Reshaping an antibody against the worm protein F40H6.5

We start with an antibody Fv, a pair of heavy-chain and light-chain variable domains, that has no dependable modelled position on its target. That target is the putative uncharacterized protein F40H6.5 from Caenorhabditis elegans, or possibly one domain of it.

The target sequence is: RMVNFANVMEVGDNITITGHIWQNASESTFNLYVGMDPKYLQSYISIHINMRWATDGIVYNYFWGMWNYQFESYSTRPFSRGLPYVLSVVRGINYYDVYGNGQFIKKFGIIGSVALHQVGAMYGYQQWNIDTVKMN

The starting antibody is: VH: QVQLVQSGAEVKKPGASVKVSCKASGYTFTSSYAMAWVRQAPGQGLEWMGLINPSGGSTWYAQKFQGRVTMTRDTSTSTVYMELSSLRSEDTAVYYCARGPYSSSWYLGTNWFDPWGQGTLVTVSS VL: EIVLTQSPDFQSVTPKEKVTITCQASQSIGSYLLWYQQKPDQSPKLLIKYASQSFSGVPSRFSGSGSGTDFTLTINSLEAEDAATYYCQQYYSTPPLTFGGGTKVEIK

Modelled complex:
């Protein structure tokens, strides 16, 4: 599910998605994109959040023309296959605070020129349902 | 049937420039693929020079070549170009173009190259 | 910049014998390592990705192993057609993409 924002995401803004994780999920992904109307396949990603359900972890990265795996970072996750979830991402000056089911799980630093671009869209995909999207 | 066909061999004098072309066929040129340039001096290993995204024309150059290399593309002919200026005898090499993934959707399927062009020998001699 | 050091530079090997080629990274690169084969007067050809995963059409005698800083390409029974130069490439940190110096394998 892709959502183009009516306004760019500002410092202090919170995007919250709710839904349900598939019973047999292997992978689920949430991205925030640079630009007000980004072209999905070629747009820069400000934060990439990848749930790997075969492990206990979440992988975080960003995309600036090429993937750079040295910038991978990790957290544990409060989410389970076959259950509802709430994911919240709060924009700071040069970071995102990530919350899962109300619990703080990661501070992800925005690196280099990615922090200088306005975030204008989200895309959530793979083996989860996204039922609601709310931006404050 | 993806093919990369490069321009023919060139002989240059020191101080000149060379522009090598690489014509792509068998896939959508401006889709989720980038083009890299890699050179190989006679009897030596492989050296990455840079990368171009044909869709937007964005480029990334290896620091060694920054200021001497320019990569461009022509979407109407599905062709990328690599120009190397201020040539020296040490620039004598086979220059390859190679296709690589360039997509935010391919997290684990990026940064390797297939197919490669046939190579273009550039000889720099006085 | 990540430096990849291959060993040995050259091997002359009796047919049907095992070939072992090593690649050492100057820092940990996880499993983000490729192996290429380049036969004389040809462009490089992909063999192995992610340190150990074979590309389609690669003979089963080729295998890759390792993670972190130490990686190995093995040819478990050398065939005449395997005479080539083999290169490792890291794709952990880019740009730049970096290659090892190569290992030339000849038939004894």
């Amino acid at each position: 599910r892709m959502v183009n924002f009516a306004n760019v995401m500002e410092v202090g803004d919170n995007i919250t998605i709710t839904g349900h994780i598939w019973q047999n999920a292997s992978e689920s992904t949430f991205n925030l994109y640079v630009g007000m109307d980004p072209k999905y396949l070629q747009s820069y990603i400000s934060i990439h959040i990848n749930m790997r359900w075969a492990t206990d972890g979440i992988v975080y990265n960003y995309f600036w023309g090429m993937w750079n795996y040295q910038f991978e970072s990790y957290s544990t996750r409060p989410f389970s296959r076959g259950l509802p979830y709430v994911l919240s991402v709060v924009r700071g000056i040069n970071y995102y605070d990530v919350y899962g089911n109300g619990q703080f799980i990661k501070k992800f630093g925005i690196i280099g020129s990615v922090a200088l671009h306005q975030v204008g869209a989200m895309y959530g995909y793979q083996q989860w349902n996204i039922d609601t999207v709310k931006m404050n | 049937q993806v093919q990369l066909v490069q321009s023919g061999a060139e002989v240059k004098k020191p101080g000149a420039s060379v522009k090598v072309s690489c014509k792509a066929s068998g896939y959508t040129f401006t889709s989720s693929y980038a083009m890299a340039w890699v050179r190989q001096a006679p009897g030596q290993g492989l050296e990455w020079m840079g990368l171009i995204n044909p869709s937007g024309g964005s480029t990334w150059y290896a620091q060694k070549f920054q200021g001497r290399v320019t990569m461009t593309r022509d979407t109407s002919t599905s062709t990328v170009y690599m120009e190397l200026s201020s040539l020296r005898s040490e620039d004598t090499a086979v220059y390859y173009c190679a296709r690589g993934p360039y997509s935010s959707s391919w997290y684990l399927g990026t940064n390797w190259f297939d197919p490669w062009g046939q190579g273009t020998l550039v000889t720099v001699s006085s | 910049e990540i430096v990849l050091t291959q060993s040995p530079d050259f091997q002359s090997v009796t047919p049907k014998e095992k070939v072992t080629i090593t690649c050492q990274a100057s820092q940990s690169i996880g499993s983000y390592l490729l192996w290429y084969q380049q036969k004389p007067d040809q462009s490089p050809k992909l063999l192995i990705k992610y340190a150990s995963q074979s590309f389609s059409g690669v003979p089963s005698r080729f295998s890759g192993s390792g993670s972190g800083t130490d990686f190995t390409l093995t040819i478990n029974s050398l065939e005449a057609e395997d005479a080539a130069t083999y290169y490792c490439q890291q794709y952990y940190s880019t740009p730049p993409l970096t290659f090892g110096g190569g290992t030339k394998v000849e038939i004894k």

Residues are numbered sequentially along each chain, without an antibody numbering scheme. Every structure and outcome here is computed, so treat them as plausible predictions that no experiment has checked. Each candidate is built from the running best and compared with it.

The first candidate, heavy-chain L108S + N111H, probably ranks worse. Both swaps lie in CDR-H3, the third heavy-chain binding loop, where a greasy leucine becomes a small polar serine and an amide becomes an imidazole ring. Neither version docks convincingly, so contacts cannot tell us why.

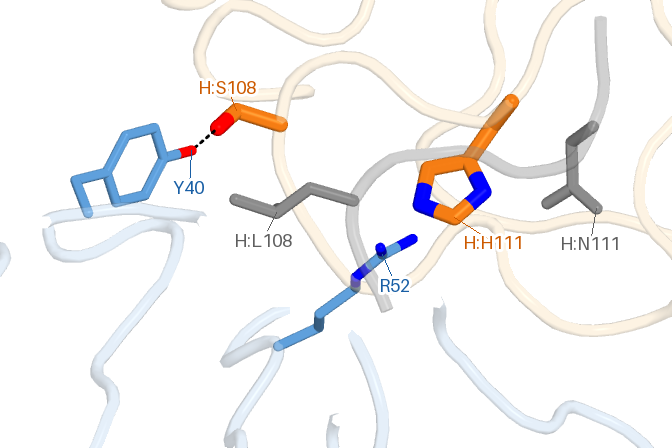
Heavy-chain L108S + N111H near target Tyr40 and Arg52, with the old binder laid onto the new pose, old side chains gray, new ones orange and target residues blue. Throughout, dashed lines are the polar contacts of just the one model drawn; some don't hold up in repeat predictions, and the text doesn't count them.

Heavy-chain Y107I + light-chain S93Y also probably ranks worse. It takes an aromatic ring out of CDR-H3 and adds one to CDR-L3. With the placement still uncertain, we cannot blame either swap, and we keep the start.

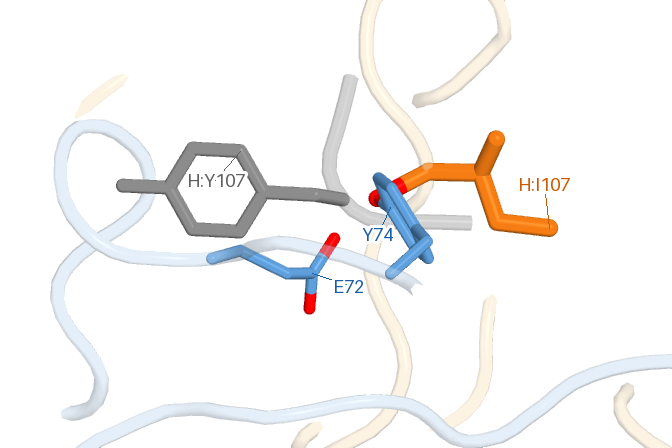
Heavy-chain Y107I near target Glu72 and Tyr74, with the old binder overlaid.

Heavy-chain S104R + L108E + light-chain T94Y ranks about the same. Two opposite charges in CDR-H3 and a ring in CDR-L3 leave the antibody unsettled, and none is kept.

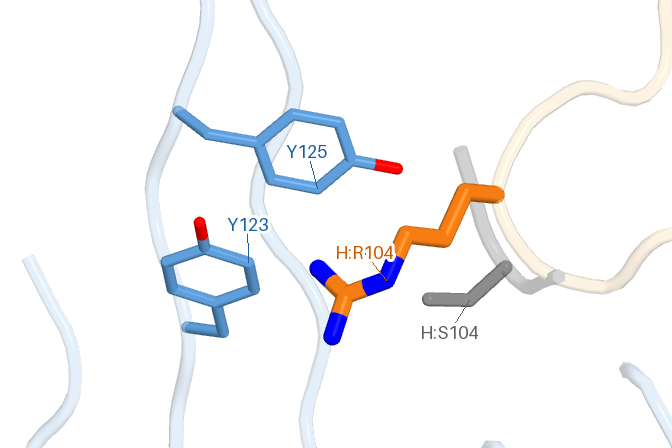
Heavy-chain S104R near target Tyr123 and Tyr125, with the old binder overlaid.

With heavy-chain W106Y + L108E + light-chain P96W, the ranking again hardly moves. Pairing the glutamate with different aromatics in those loops gives no trustworthy pose either, so the start remains the running best.

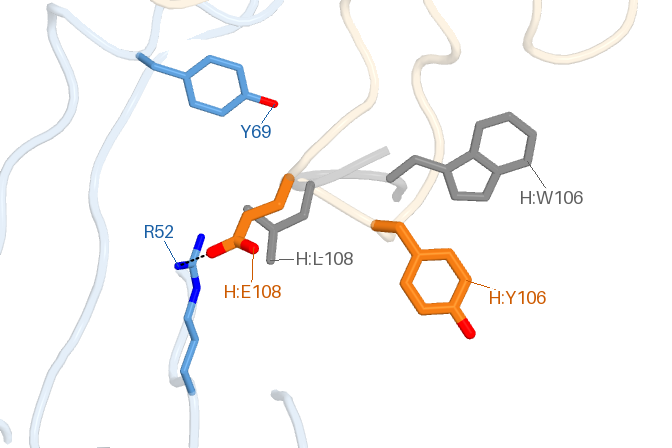
Heavy-chain W106Y + L108E near target Arg52 and Tyr69, with the old binder overlaid.

Heavy-chain L108E + W112Y + P115Y is predicted to strengthen binding, and becomes the running best. Now we have a pose to read: heavy-chain Glu108 forms a salt bridge with target Arg52, while the two new CDR-H3 tyrosines make no lasting target contact. It is tempting to credit the charge pair, but the same glutamate has already appeared twice without a gain. The tyrosines may contribute by shaping the loop.

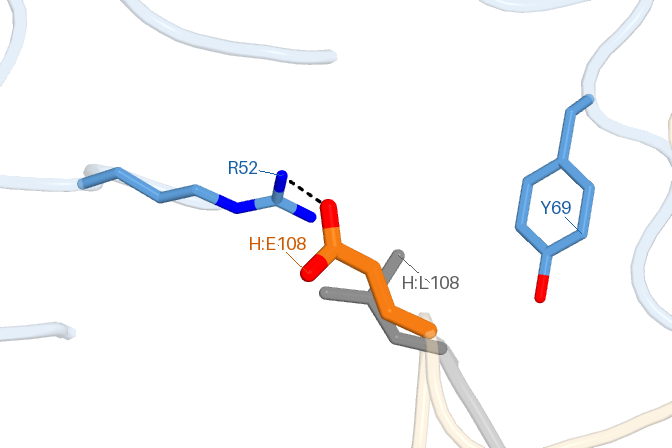
Heavy-chain L108E with target Arg52 and Tyr69.

Heavy-chain A34Y + Y112W + Y115P ranks far worse and is dropped. None of these positions holds the target beforehand, yet the pose becomes unreliable even with heavy-chain Glu108 present. A bulky ring replacing alanine in CDR-H1 may crowd its neighbours, or the two reversions may unsettle CDR-H3.

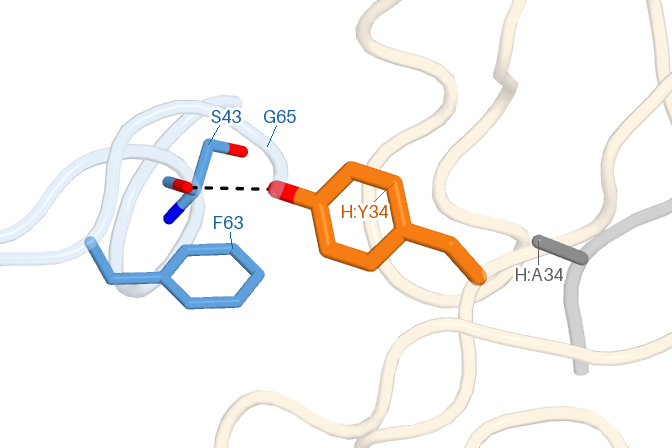
Heavy-chain A34Y with target Ser43, Phe63 and Gly65.

Light-chain Y91F leaves predicted binding essentially unchanged. Either ring at this CDR-L3 position rests against target Tyr69, which suggests that the hydroxyl adds little. Some heavy-chain contacts rearrange without net benefit, and the tyrosine stays.

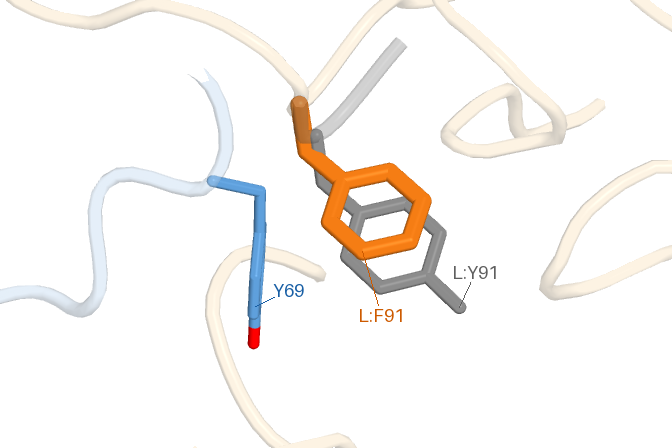
Light-chain Y91F with target Tyr69.

Heavy-chain S103D, in CDR-H3, ranks level with the running best. The serine's backbone hydrogen-bonds to target Trp67, whereas the aspartate leans on target Leu41. With other contacts both gained and lost, this looks like an even trade, and it is not adopted.

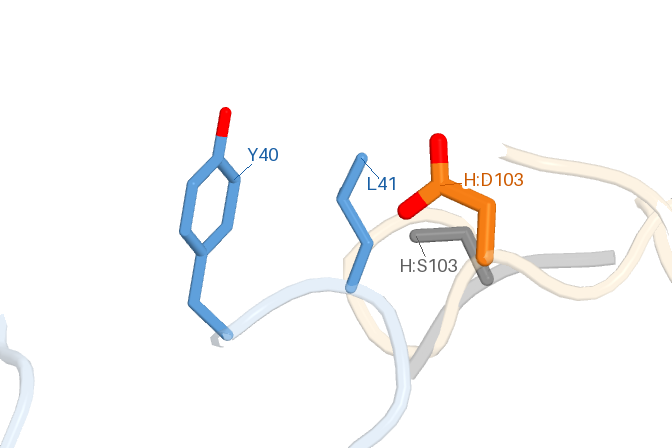
Heavy-chain S103D with target Tyr40 and Leu41.

Heavy-chain S55Y + light-chain P95Y ranks better, and both swaps carry forward. In CDR-H2, the serine's hydrogen bond to target Gln42 gives way to a ring lying against target Lys39 and Gln42, while heavy-chain Asn53 takes over hydrogen bonding to that glutamine. In CDR-L3, the tyrosine reaches target Phe71, where proline had no stable contact. Heavy-chain Ser104 and Ser105 also gain bonds to the target backbone, though light-chain Thr94 loses one to target Asn68. Broader packing plausibly explains the gain, but we cannot divide the credit between the rings.

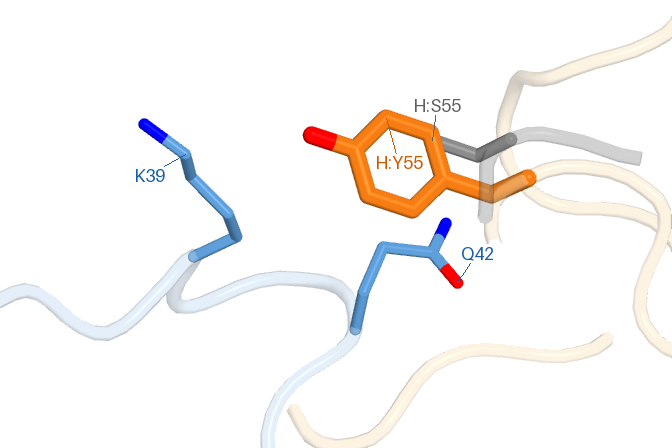
Heavy-chain S55Y with target Lys39 and Gln42.

Heavy-chain S58R + Y112W + Y115P + light-chain G30R is predicted to weaken binding, and is set aside. In CDR-H2, serine only grazes target Tyr44, while arginine lies against it and target His117. In CDR-L1, where glycine had no regular partner, arginine makes a salt bridge to target Glu72 and a hydrogen bond to target Tyr74. The two reverted positions stay out of the interface. Elsewhere, despite some new contacts, heavy-chain Asn53, Trp60 and Tyr102 lose their respective links to target Gln42, Met66 and Phe63, which may outweigh the additions.

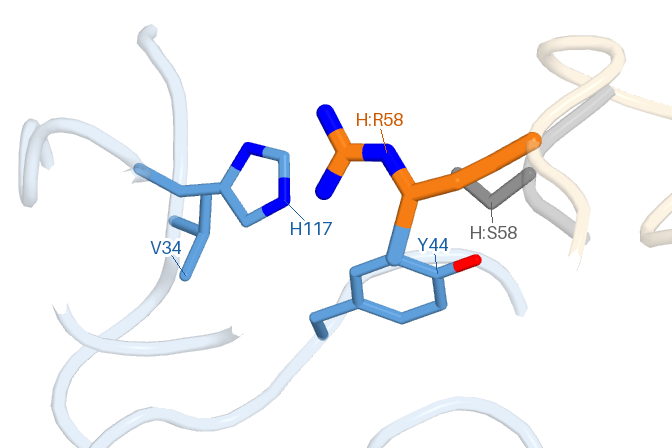
Heavy-chain S58R near target Val34, Tyr44 and His117, with the old binder overlaid.

Heavy-chain S103D + light-chain G30R + Q53K ranks better and becomes the running best. Light-chain Arg30 again pairs with target Glu72, although it sits near the like charge of target Arg52. Light-chain Lys53, in CDR-L2, has no consistent target partner, and neither did the glutamine. Heavy-chain Asp103 merely brushes target Leu41 and Trp67, where serine made hydrogen bonds. Other CDR-H3 bonds to the target backbone disappear, while heavy-chain Thr110 gains one to target Trp67. Since the aspartate alone was neutral earlier, the salt bridge is a reasonable explanation, though it is not isolated.

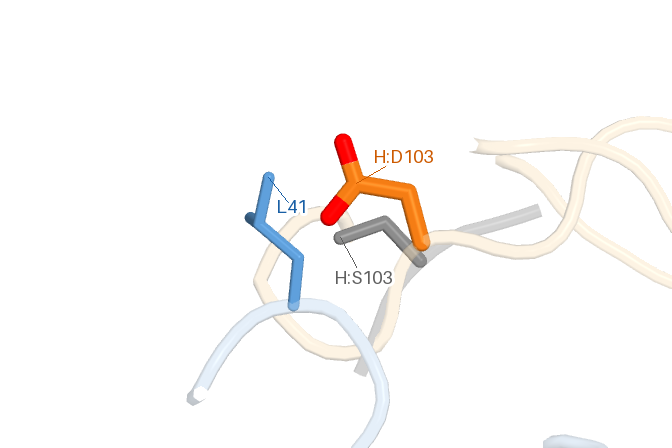
Heavy-chain S103D with target Leu41.

Heavy-chain Y112W is predicted to strengthen binding, so the original tryptophan returns to the running best. This single swap earns the credit, yet neither ring steadily touches the target, leaving contacts no way to explain it. Perhaps the larger ring supports CDR-H3 from within the antibody.

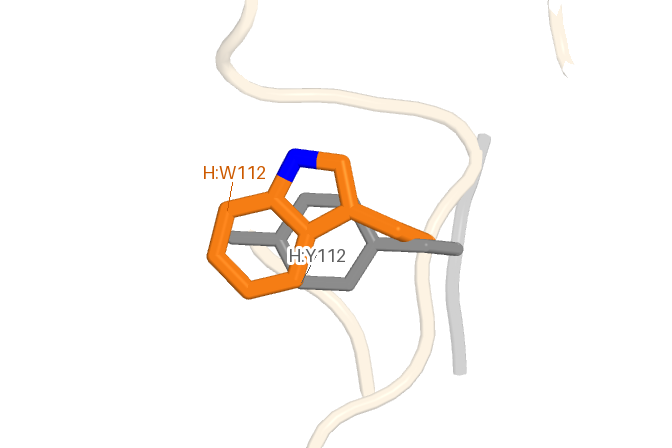
Heavy-chain Y112W, with no target residue near enough to draw.

Heavy-chain S58R + W106R + Y115P ranks worse and is discarded. Heavy-chain Arg58 turns a glancing contact with target Tyr44 into packing and a hydrogen bond. In CDR-H3, Arg106 preserves the tryptophan's backbone bond to target Trp67, and position 115 remains unengaged. Although a few contacts form elsewhere, heavy-chain Thr110 lets go of target Phe63 and Trp67, and light-chain Thr94 loses its hydrogen bond to target Asn68. A local gain may again come at the expense of the central interface.

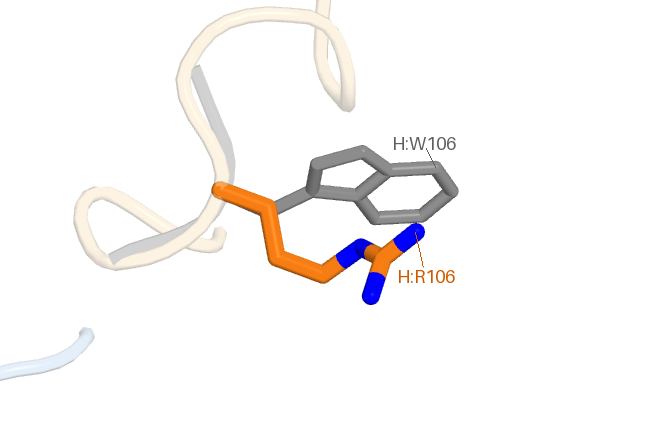
Heavy-chain W106R, with no target residue within drawing range.

Heavy-chain Y102F + E108F ranks far worse, and the running best stands. Beforehand, heavy-chain Tyr102 nestles against target Gln42, Phe63 and Gly65, while heavy-chain Glu108 by now only skims target Tyr69. Afterwards, the antibody cannot be placed reliably. Stripping a hydroxyl and a charge from CDR-H3 while adding a hydrophobic ring may change the loop's shape, but either swap could be responsible.

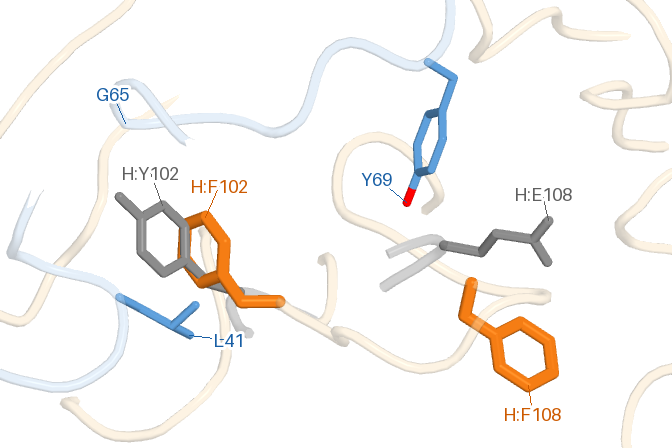
Heavy-chain Y102F + E108F near target Leu41, Gly65 and Tyr69, with the old binder overlaid.

Heavy-chain W106R + Y115P + light-chain K53Q ranks about the same and is not kept. Heavy-chain position 106 still bonds to target Trp67 through its backbone, which either residue can supply, and the other two positions lack steady target contact before and after. Because those two heavy-chain swaps are tolerated here, suspicion for the earlier setbacks falls on heavy-chain S58R, though it is never tested alone.

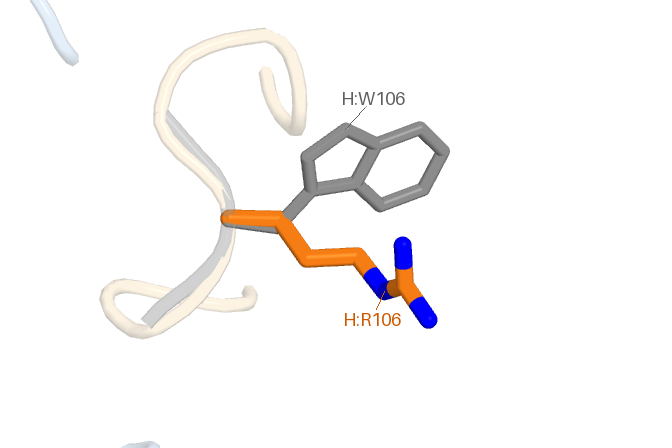
Heavy-chain W106R, with no target residue close enough to show.

The overall best is therefore the candidate that restores heavy-chain Trp112 on its own. Relative to the start, it carries heavy-chain S55Y + S103D + L108E + P115Y and light-chain G30R + Q53K + P95Y. It ranks far better than the start, with moderate confidence in its predicted interface.

Its sequence is: VH: QVQLVQSGAEVKKPGASVKVSCKASGYTFTSSYAMAWVRQAPGQGLEWMGLINPYGGSTWYAQKFQGRVTMTRDTSTSTVYMELSSLRSEDTAVYYCARGPYDSSWYEGTNWFDYWGQGTLVTVSS VL: EIVLTQSPDFQSVTPKEKVTITCQASQSIRSYLLWYQQKPDQSPKLLIKYASKSFSGVPSRFSGSGSGTDFTLTINSLEAEDAATYYCQQYYSTYPLTFGGGTKVEIK

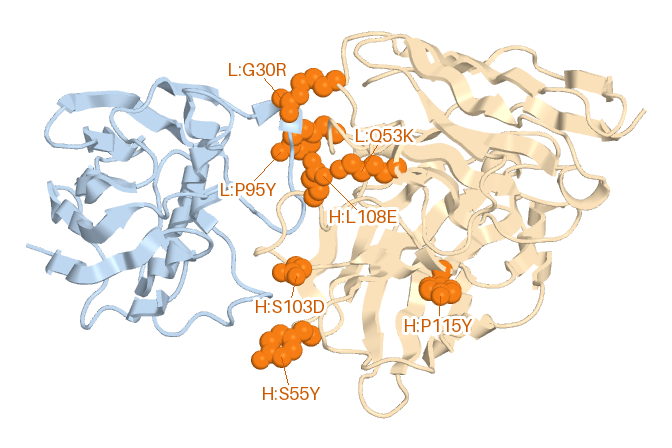
The whole final complex, with the target pale blue, the binder pale orange and side chains that differ from the start as orange spheres.

So what does this target want? The predictions favor aromatic packing and backbone hydrogen bonds along the target stretch from Phe63 to Gln70. Heavy-chain Trp60 covers target Trp64 through Met66, heavy-chain Tyr102 lies against Phe63, and heavy-chain Tyr107 meets Trp67 and Tyr69 while hydrogen-bonding to Asn61 and Glu72. Light-chain Tyr32, Tyr91 and Tyr92 gather around target Tyr69, with phenylalanine serving equally at 91. Small polar side chains fasten the backbone: heavy-chain Ser104 at target Tyr40 and Leu41, and heavy-chain Thr110 and Asn111 at target Trp67. Most of these roles are read from the modelled structure rather than from isolated swaps.

Around that core, the predictions favor tyrosines at heavy-chain 55 and light-chain 95 as a pair, tryptophan at heavy-chain 112, and probably arginine at light-chain 30, facing target Glu72. They disfavor the combinations that put arginine at heavy-chain 58, tyrosine at heavy-chain 34, or phenylalanine at both heavy-chain 102 and 108. New contacts at the rim appear to pay only when the hold on the target's central loop survives.